# An antibody Fv against leucine–tRNA ligase

The target is a bony vertebrate's leucine–tRNA ligase, the enzyme that attaches leucine to its tRNA. The sequence used here may represent just one domain.

Target sequence: QASERVILHCAEYEDAVATLSIMLAPMAPHIASEIWKGLSHIPNKLCTHHRWDLDVLQQPWPTVDPEYLQQPDIVDMTVLINNKFCGKVGVPQQVARDAEVIRELVLQSKLGSEYLQGRTITKFFLSPRTALVNFLVQE

The binder is an antibody Fv of 228 residues.

Starting design: VH: EVQLVQSGAEVKKPGESLRISCKGSGYSFTDYIITWVRQMPGKGLEWMGRILPKIFVTNYSPSFQGHVTISADKSISTAYLQWSSLKASDTAMYYCARDREEFGPGFGYWGQGTLVTVSS VL: DIQMTQSPSSLSASVGDRVTITCRASQSIEDELNWYQQKPGKAPKLLIYAASNLQSGVPSRFSGSGSGTDFTLTISSLQPEDFATYYCQQEYAVGRFTFGQGTKVEIK

Structure prediction before any mutation:
Amino acid sequence: QASERVILHCAEYEDAVATLSIMLAPMAPHIASEIWKGLSHIPNKLCTHHRWDLDVLQQPWPTVDPEYLQQPDIVDMTVLINNKFCGKVGVPQQVARDAEVIRELVLQSKLGSEYLQGRTITKFFLSPRTALVNFLVQE
Amino acid sequence: EVQLVQSGAEVKKPGESLRISCKGSGYSFTDYIITWVRQMPGKGLEWMGRILPKIFVTNYSPSFQGHVTISADKSISTAYLQWSSLKASDTAMYYCARDREEFGPGFGYWGQGTLVTVSS
Amino acid sequence: DIQMTQSPSSLSASVGDRVTITCRASQSIEDELNWYQQKPGKAPKLLIYAASNLQSGVPSRFSGSGSGTDFTLTISSLQPEDFATYYCQQEYAVGRFTFGQGTKVEIK
């Protein structure tokens, strides 16, 4: 299982386990110390910001990555059915240009359930520049 | 001939309301997005928002959301930019622009601009 | 928002010179980049759309190139009517278009 080996040896996994051990230490210091001790003995460390030479209780408390504090970037996509305005569906900016994802998000929305469920979609068009999606359905 | 003709210059005081206009001619007005662009004195261009007149759908830059209103009147082929309460920082040149093509890139046609001056 | 950074902010050139203006996006915008020319007291004029397509009625001395994050507007032989400010603009971010800060081209 190549994906399990990759996960066990990647920097993100190493950092996640290290961070969890630090956060666990106030509540379960013996368990946290054992996990840290095991982790610190793995050769070829990928994360360099931890003090691997010190015990888990001597590590600084982790800080929140500022990126996680950012609000989601939502775009209001205009939904047309047979060239007529039907409503708007909010979608994340990072998927707003992905026609397949947008199609599914709209179909799973309240708007999709109300106006598209059970209908045969013959064509679907996404215009990212105009924030517009058009479903042509069987008349 | 595609033309966008904007209303004349305005001099206003803070707190006053204002609506400026952009009349489109020479094309099917409802088929093309109209965009509003601000240019503060000595500064560059800022995308404010747009309207698709066929269905009255608007989108706003976050910087202008809640401060301005974009609307249109299909019967006279006119788009509008409106403030309910002007601020001195609204002093700028305002342009309307039409997309080059329906669903195509680029603002291919521009109005002549409307200078709005807001001062005590 | 996607930031568009133009270089240089201004330049001086003589009639007949080859002029290059660059525009860098803070993330990939594929080819969704337009160029505009603006003369003092006038509305902007579209020159190039979708990175490299010349707008109808624009002289062939203007050309655009690039994709991803780095784009270039080139004027092969500068003419007197080309002294203006040039803006790039992205249309990649859905509902959140932005312009570069502008590049002023002046007579030397």

The site on the target combines helical residues (Gln93, Ala96, Pro128 to Thr130), strand residues (including Asp73 to Asp76, Phe85, Lys88, Ala131 and Leu132) and the loop residues Asn83 and Arg97. Numbering runs sequentially along each chain and follows no antibody scheme. Binder residues are marked heavy or light, and all others belong to the target.

Every structure and outcome here comes from a prediction model, so each is a plausible estimate, untested by measurement. Each round makes one substitution in the running best, initially the starting design, and is judged against it.

## Around the target's Arg129

Round 1. Light Glu91, in CDR-L3, lies against Arg129 and forms a salt bridge with it. What does light E91W do?

Prediction: It is predicted to diminish binding sharply, and the starting design stays. The model cannot place the complex reliably. Tryptophan removes a negative partner for the arginine and adds considerable bulk, and either change could be responsible.

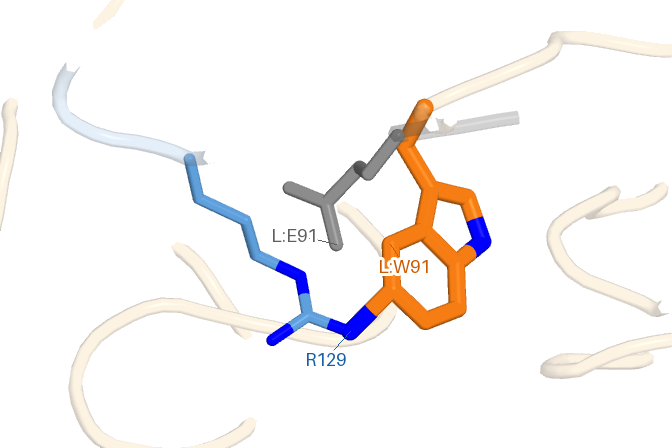
Light E91W beside the target's Arg129, with the old side chain in gray, the new one in orange and target residues in blue. Throughout, dashed lines are the polar contacts of just the one model drawn; a bond that most other predictions lack is treated as absent in the text.

Round 2. Light Phe97, also in CDR-L3, rests against Arg129. How does light F97E fare?

Prediction: The modelled binding diminishes, so the substitution is dropped. Glu97 makes a salt bridge with Arg129, and light Val94 gains contact with Arg97. With acidic partners already around Arg129, another charge probably contributes less than the aromatic ring does.

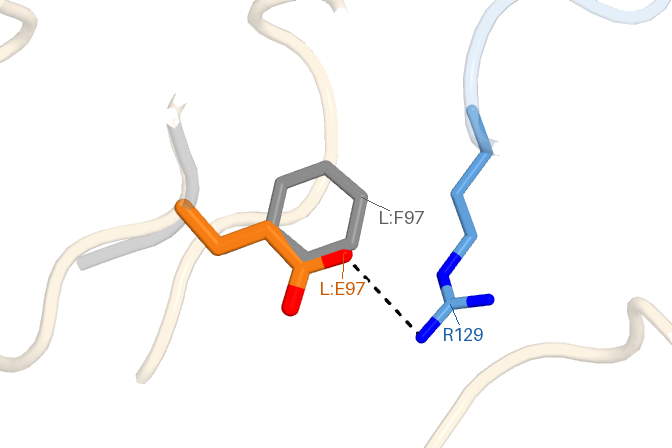
Light F97E and the target's Arg129.

Round 3. Heavy Pro105, in CDR-H3, only grazes Arg129. What follows from heavy P105K?

Prediction: Binding is expected to diminish greatly, leaving the running best unchanged. No dependable bound arrangement emerges. Proline may hold the loop in shape, and lysine would also bring a positive charge near the arginine.

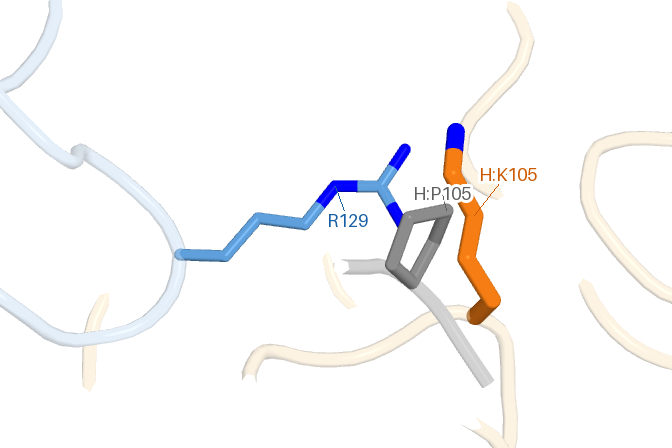
Heavy P105K near the target's Arg129.

Round 4. Heavy Arg50, in CDR-H2, hydrogen-bonds to the backbone of Arg129 and Thr130 and leans against Thr130. What is the effect of heavy R50L?

Prediction: It is predicted to boost binding, and this design becomes the running best. Leu50 makes only glancing contact with those two residues. Heavy Ile33 now meets Arg129, and heavy Val57 meets Leu132. Meanwhile, heavy Ile55 and Val57 leave Phe85, heavy Gly104 loses its backbone hydrogen bond to Arg129, and light Asp1 sits near the like-charged Asp73. Removing a positive charge beside Arg129 plausibly outweighs these costs.

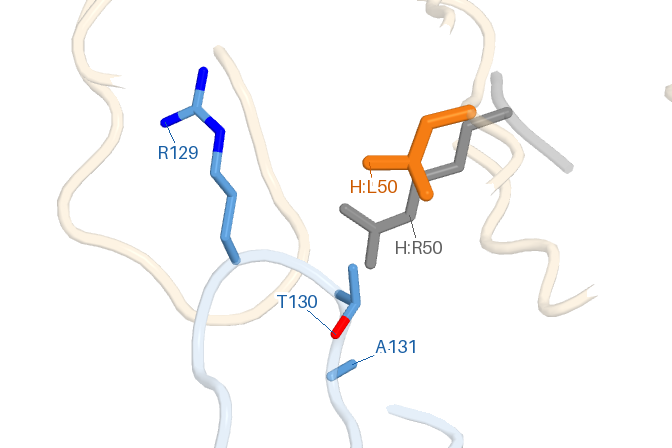
Heavy R50L with the target's Arg129, Thr130 and Ala131.

## CDR-L3 near the target's Gln93 and Pro128

Round 5. In the running best, light Val94 nestles against Met77, Ala96, Arg97, Pro128 and Ala131, while its backbone hydrogen-bonds to Gln93. What happens with light V94A?

Prediction: Computed binding diminishes steeply, and valine stays. Ala94 keeps the hydrogen bond but lies against only Val75 and Pro128. The heavy Ile33 contact with Arg129 and the heavy Val57 contact with Leu132 also disappear. In this version of the loop, valine seems to supply the main nonpolar anchor.

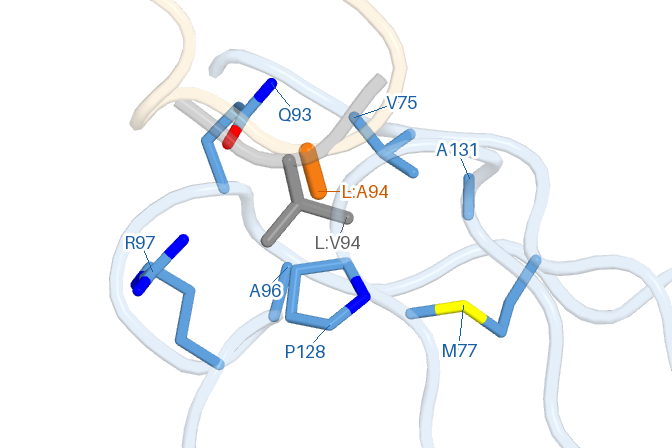
Light V94A among the target's Val75, Met77, Gln93, Ala96, Arg97, Pro128 and Ala131.

Round 6. Light Ala93 just brushes the target's Gln93. How does light A93H affect binding?

Prediction: The substitution is predicted to diminish binding severely and is set aside. His93 presses against Gln93, light Val94 reaches Val75, and the heavy Val57 and Gly104 contacts lost in round 4 return. However, light Gly95 loses its backbone hydrogen bond with Pro128, and heavy Ile33 and Val57 leave Arg129 and Leu132, respectively. The larger side chain may shift the loop, though the contacts do not explain so large a drop.

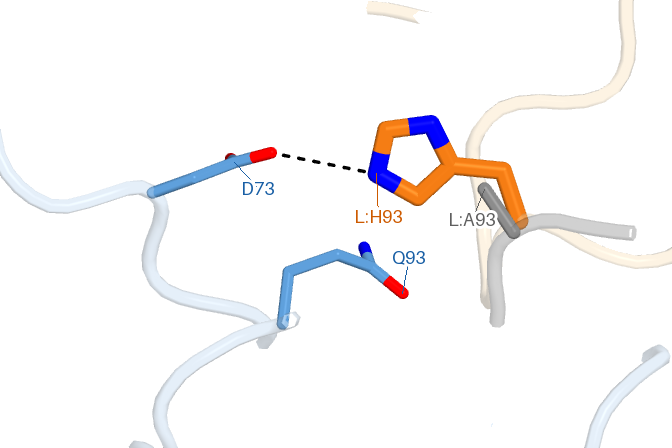
Light A93H with the target's Asp73 and Gln93.

Round 7. Light Gly95 shares a backbone-to-backbone hydrogen bond with Pro128. What comes of light G95R?

Prediction: Binding is expected to diminish drastically, so glycine remains. The model finds no trustworthy placement for the binder. A long, positive side chain probably suits neither the nonpolar Val75 and Ala131 nor the nearby Arg129.

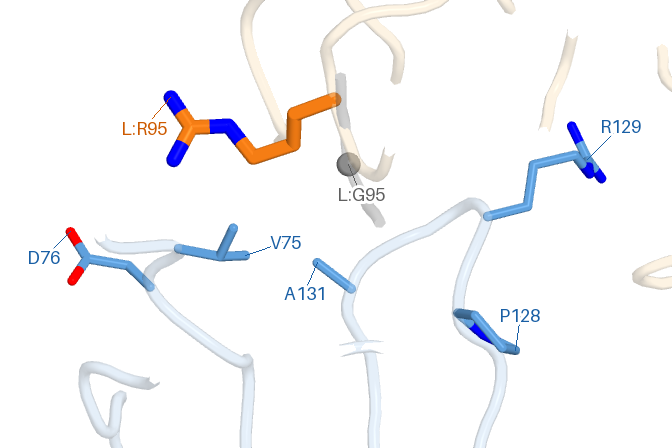
Light G95R near the target's Val75, Asp76, Pro128, Arg129 and Ala131.

## The heavy chain beside Arg129 and Thr130

Round 8. Heavy Pro105 still has only marginal contact with Arg129. What does heavy P105N do?

Prediction: It is predicted to diminish binding, and proline is kept. Asn105 likewise skims Arg129, while light Asp1 gains a backbone hydrogen bond to Asp73. Since a neutral replacement also loses ground, proline's value probably lies in shaping CDR-H3. Lysine's charge may account for its heavier penalty.

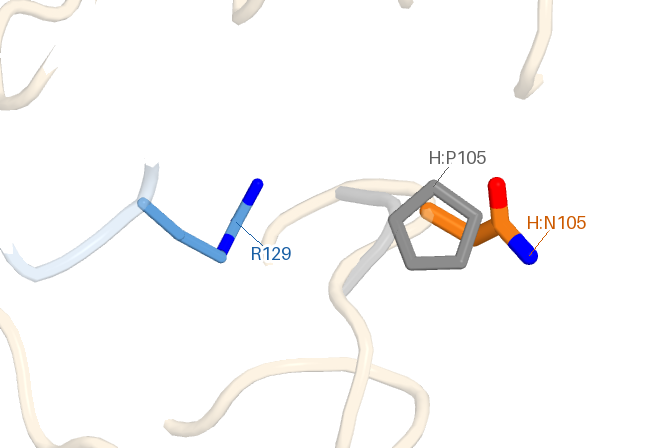
Heavy P105N near the target's Arg129.

Round 9. Heavy Leu50 sits at the edge of contact with Arg129 and Thr130. How does heavy L50K compare?

Prediction: Modelled binding diminishes greatly, and leucine stays. Lys50 lies against Thr130 and hydrogen-bonds to its backbone, while heavy Val57 leaves Leu132. Both arginine and lysine make more direct contact than leucine yet fare worse, suggesting that positive charge is costly here.

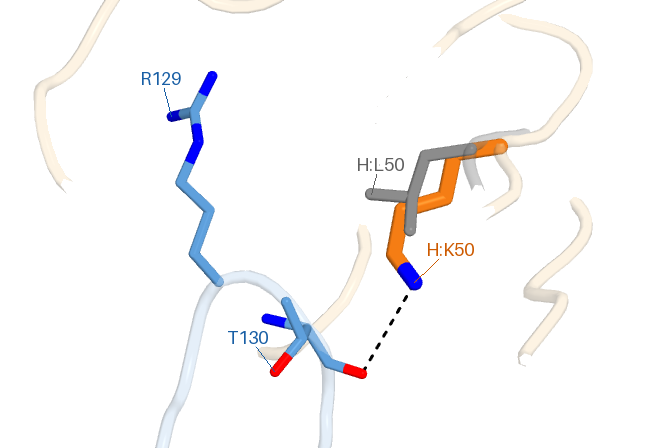
Heavy L50K with the target's Arg129 and Thr130.

## CDR-L3 between the target's Arg97 and Ala131

Round 10. Light Tyr92 rests against Arg97 and hydrogen-bonds to it through its own backbone. What follows from light Y92H?

Prediction: Binding is predicted to be essentially unchanged, and the running best keeps tyrosine. His92 preserves both interactions. Either ring can apparently lie against the arginine, and the backbone bond needs neither side chain in particular.

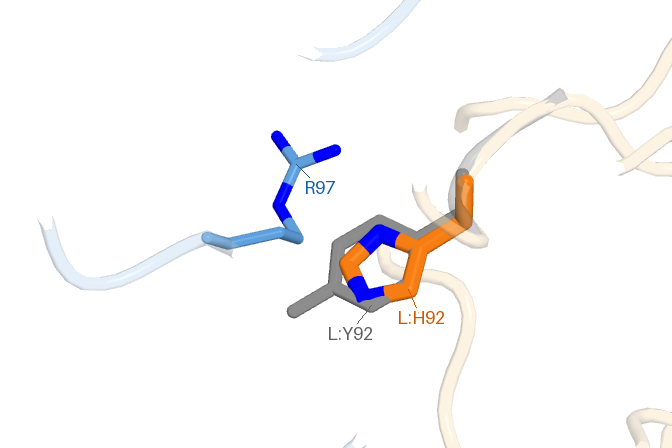
Light Y92H beside the target's Arg97.

Round 11. Light Val94 still contacts Met77, Ala96, Arg97, Pro128 and Ala131, with a backbone hydrogen bond to Gln93. What is the effect of light V94P?

Prediction: The model expects binding to diminish sharply, so the substitution is discarded. The complex cannot be positioned with confidence. Proline restricts the backbone and lacks an amide hydrogen, which may disrupt the loop or its bond to Gln93.

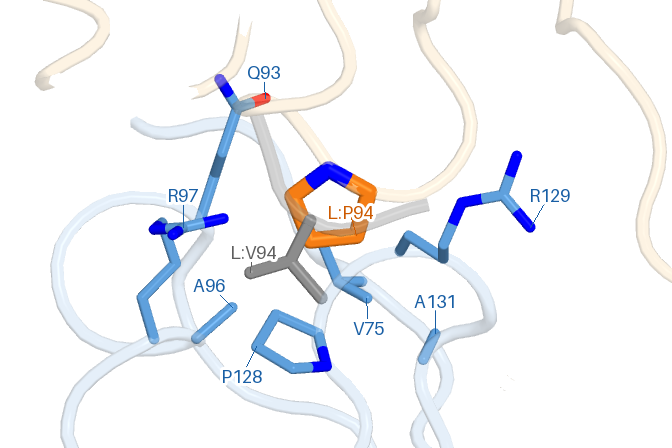
Light V94P among the target's Val75, Gln93, Ala96, Arg97, Pro128, Arg129 and Ala131.

Round 12. Light Gly95 retains its backbone hydrogen bond with Pro128. How does light G95L fare?

Prediction: It is predicted to boost binding and joins heavy R50L in the running best. Leu95 fits against Val75, Thr130 and Ala131, and its backbone now bonds with that of Arg129. Heavy Ile55 and Val57 return to Phe85, and heavy Gly104 bonds to Arg129 again. Three heavy-chain contacts go: Ile33 with Arg129, Val57 with Leu132, and Phe103 with Thr130. Leucine probably covers a largely nonpolar patch that glycine cannot reach and arginine suits poorly.

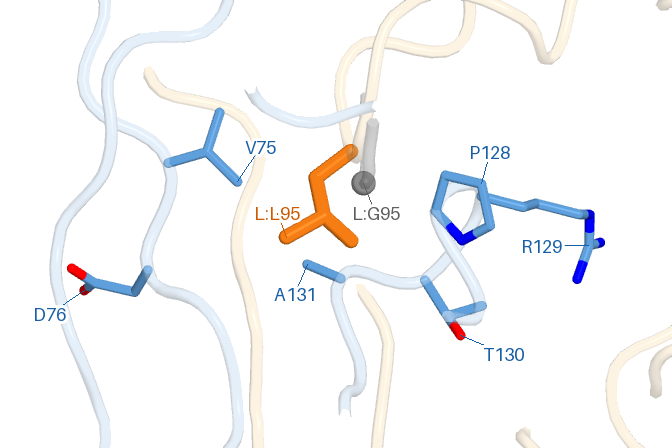
Light G95L with the target's Val75, Asp76, Pro128, Arg129, Thr130 and Ala131.

Round 13. With leucine next door, light Val94 touches Val75, Ala96, Pro128 and Ala131 and keeps its backbone bond to Gln93. What does light V94A do in this setting?

Prediction: This time it is predicted to boost binding, and it is carried forward. Ala94 retains only the hydrogen bond, while light Glu32 settles against Arg97. Light Leu95 already covers Val75 and Ala131, so trimming its neighbor may relieve crowding. The reversal from round 5 shows how a substitution's value can depend on the adjacent residue.

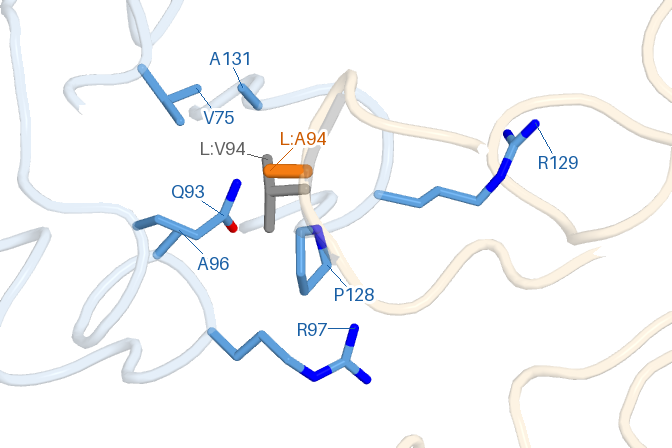
Light V94A with the target's Val75, Gln93, Ala96, Arg97, Pro128, Arg129 and Ala131.

## CDR-H3 facing Arg129

Round 14. Heavy Asp99 forms a salt bridge with Arg129. What happens with heavy D99E?

Prediction: Computed binding holds about level, and aspartate is retained. Glu99 loses the bridge and hardly reaches Arg129, but heavy Phe103 gains a backbone hydrogen bond to that arginine. The new bond and the retained negative charge may together compensate.

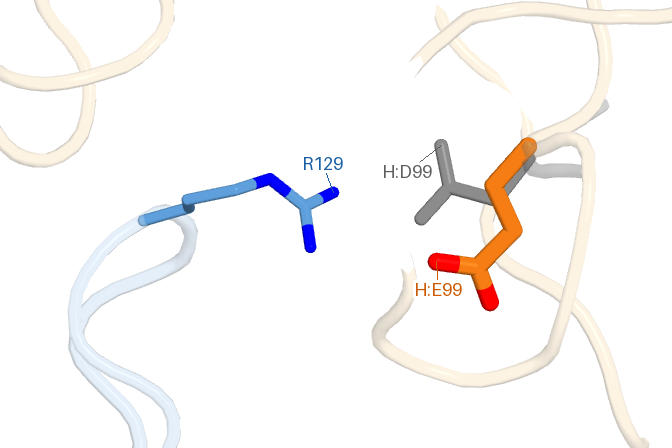
Heavy D99E beside the target's Arg129.

Round 15. The running best still has the salt bridge from heavy Asp99 to Arg129. What comes of heavy D99P?

Prediction: Binding is predicted to diminish greatly, and the running best stands. Pro99 has no persistent contact with the target, although heavy Phe103 again gains its bond to Arg129. Glutamate loses the bridge at no clear cost, so the likelier causes are the missing charge, a distorted CDR-H3, or both.

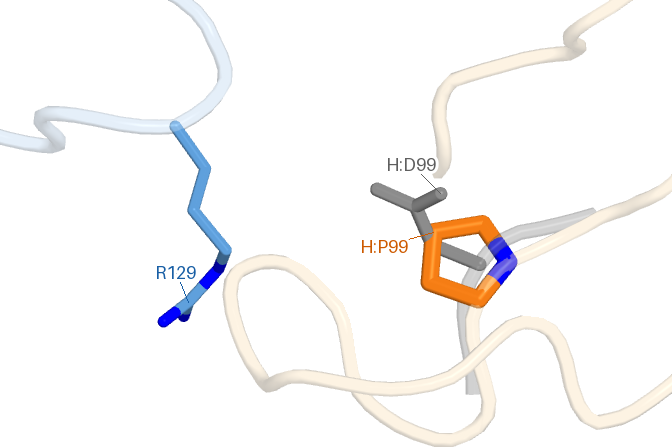
Heavy D99P near the target's Arg129.

## The whole interface

The best design overall comes from round 13 and carries heavy R50L + light V94A + light G95L. It is predicted to bind far better than the starting design, and its interface is modelled with confidence.

Final design: VH: EVQLVQSGAEVKKPGESLRISCKGSGYSFTDYIITWVRQMPGKGLEWMGLILPKIFVTNYSPSFQGHVTISADKSISTAYLQWSSLKASDTAMYYCARDREEFGPGFGYWGQGTLVTVSS VL: DIQMTQSPSSLSASVGDRVTITCRASQSIEDELNWYQQKPGKAPKLLIYAASNLQSGVPSRFSGSGSGTDFTLTISSLQPEDFATYYCQQEYAALRFTFGQGTKVEIK

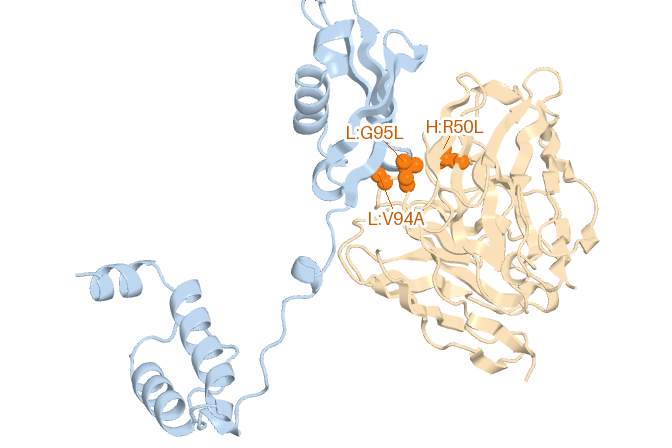
The final complex, with the target in pale blue, the binder in pale orange and side chains that differ from the start as orange spheres.

The predictions favor an acidic and aromatic setting for the target's Arg129: glutamate at light 91, phenylalanine at light 97, and aspartate or glutamate at heavy 99. Nearby, they favor leucine at heavy 50 and proline at heavy 105. For the patch around Val75 and Ala131, they prefer leucine at light 95 with alanine at light 94, although valine does better at 94 when 95 is glycine. Alanine also suits light 93, and either tyrosine or histidine at light 92 serves against Arg97.

Further modelled support comes from positions never varied. Light Glu32 pairs with Arg97 and light Arg96 with Asp73, heavy Ile55 and Val57 cover Phe85, heavy Thr58 and Asn59 bond to Lys88, and heavy Phe103 meets Ser127 and Leu132.

The predictions disfavor positive side chains near Arg129 (heavy 50, heavy 105 and light 95), the bulky rings tried at light 91 and 93, glutamate at light 97, and proline at light 94 or heavy 99.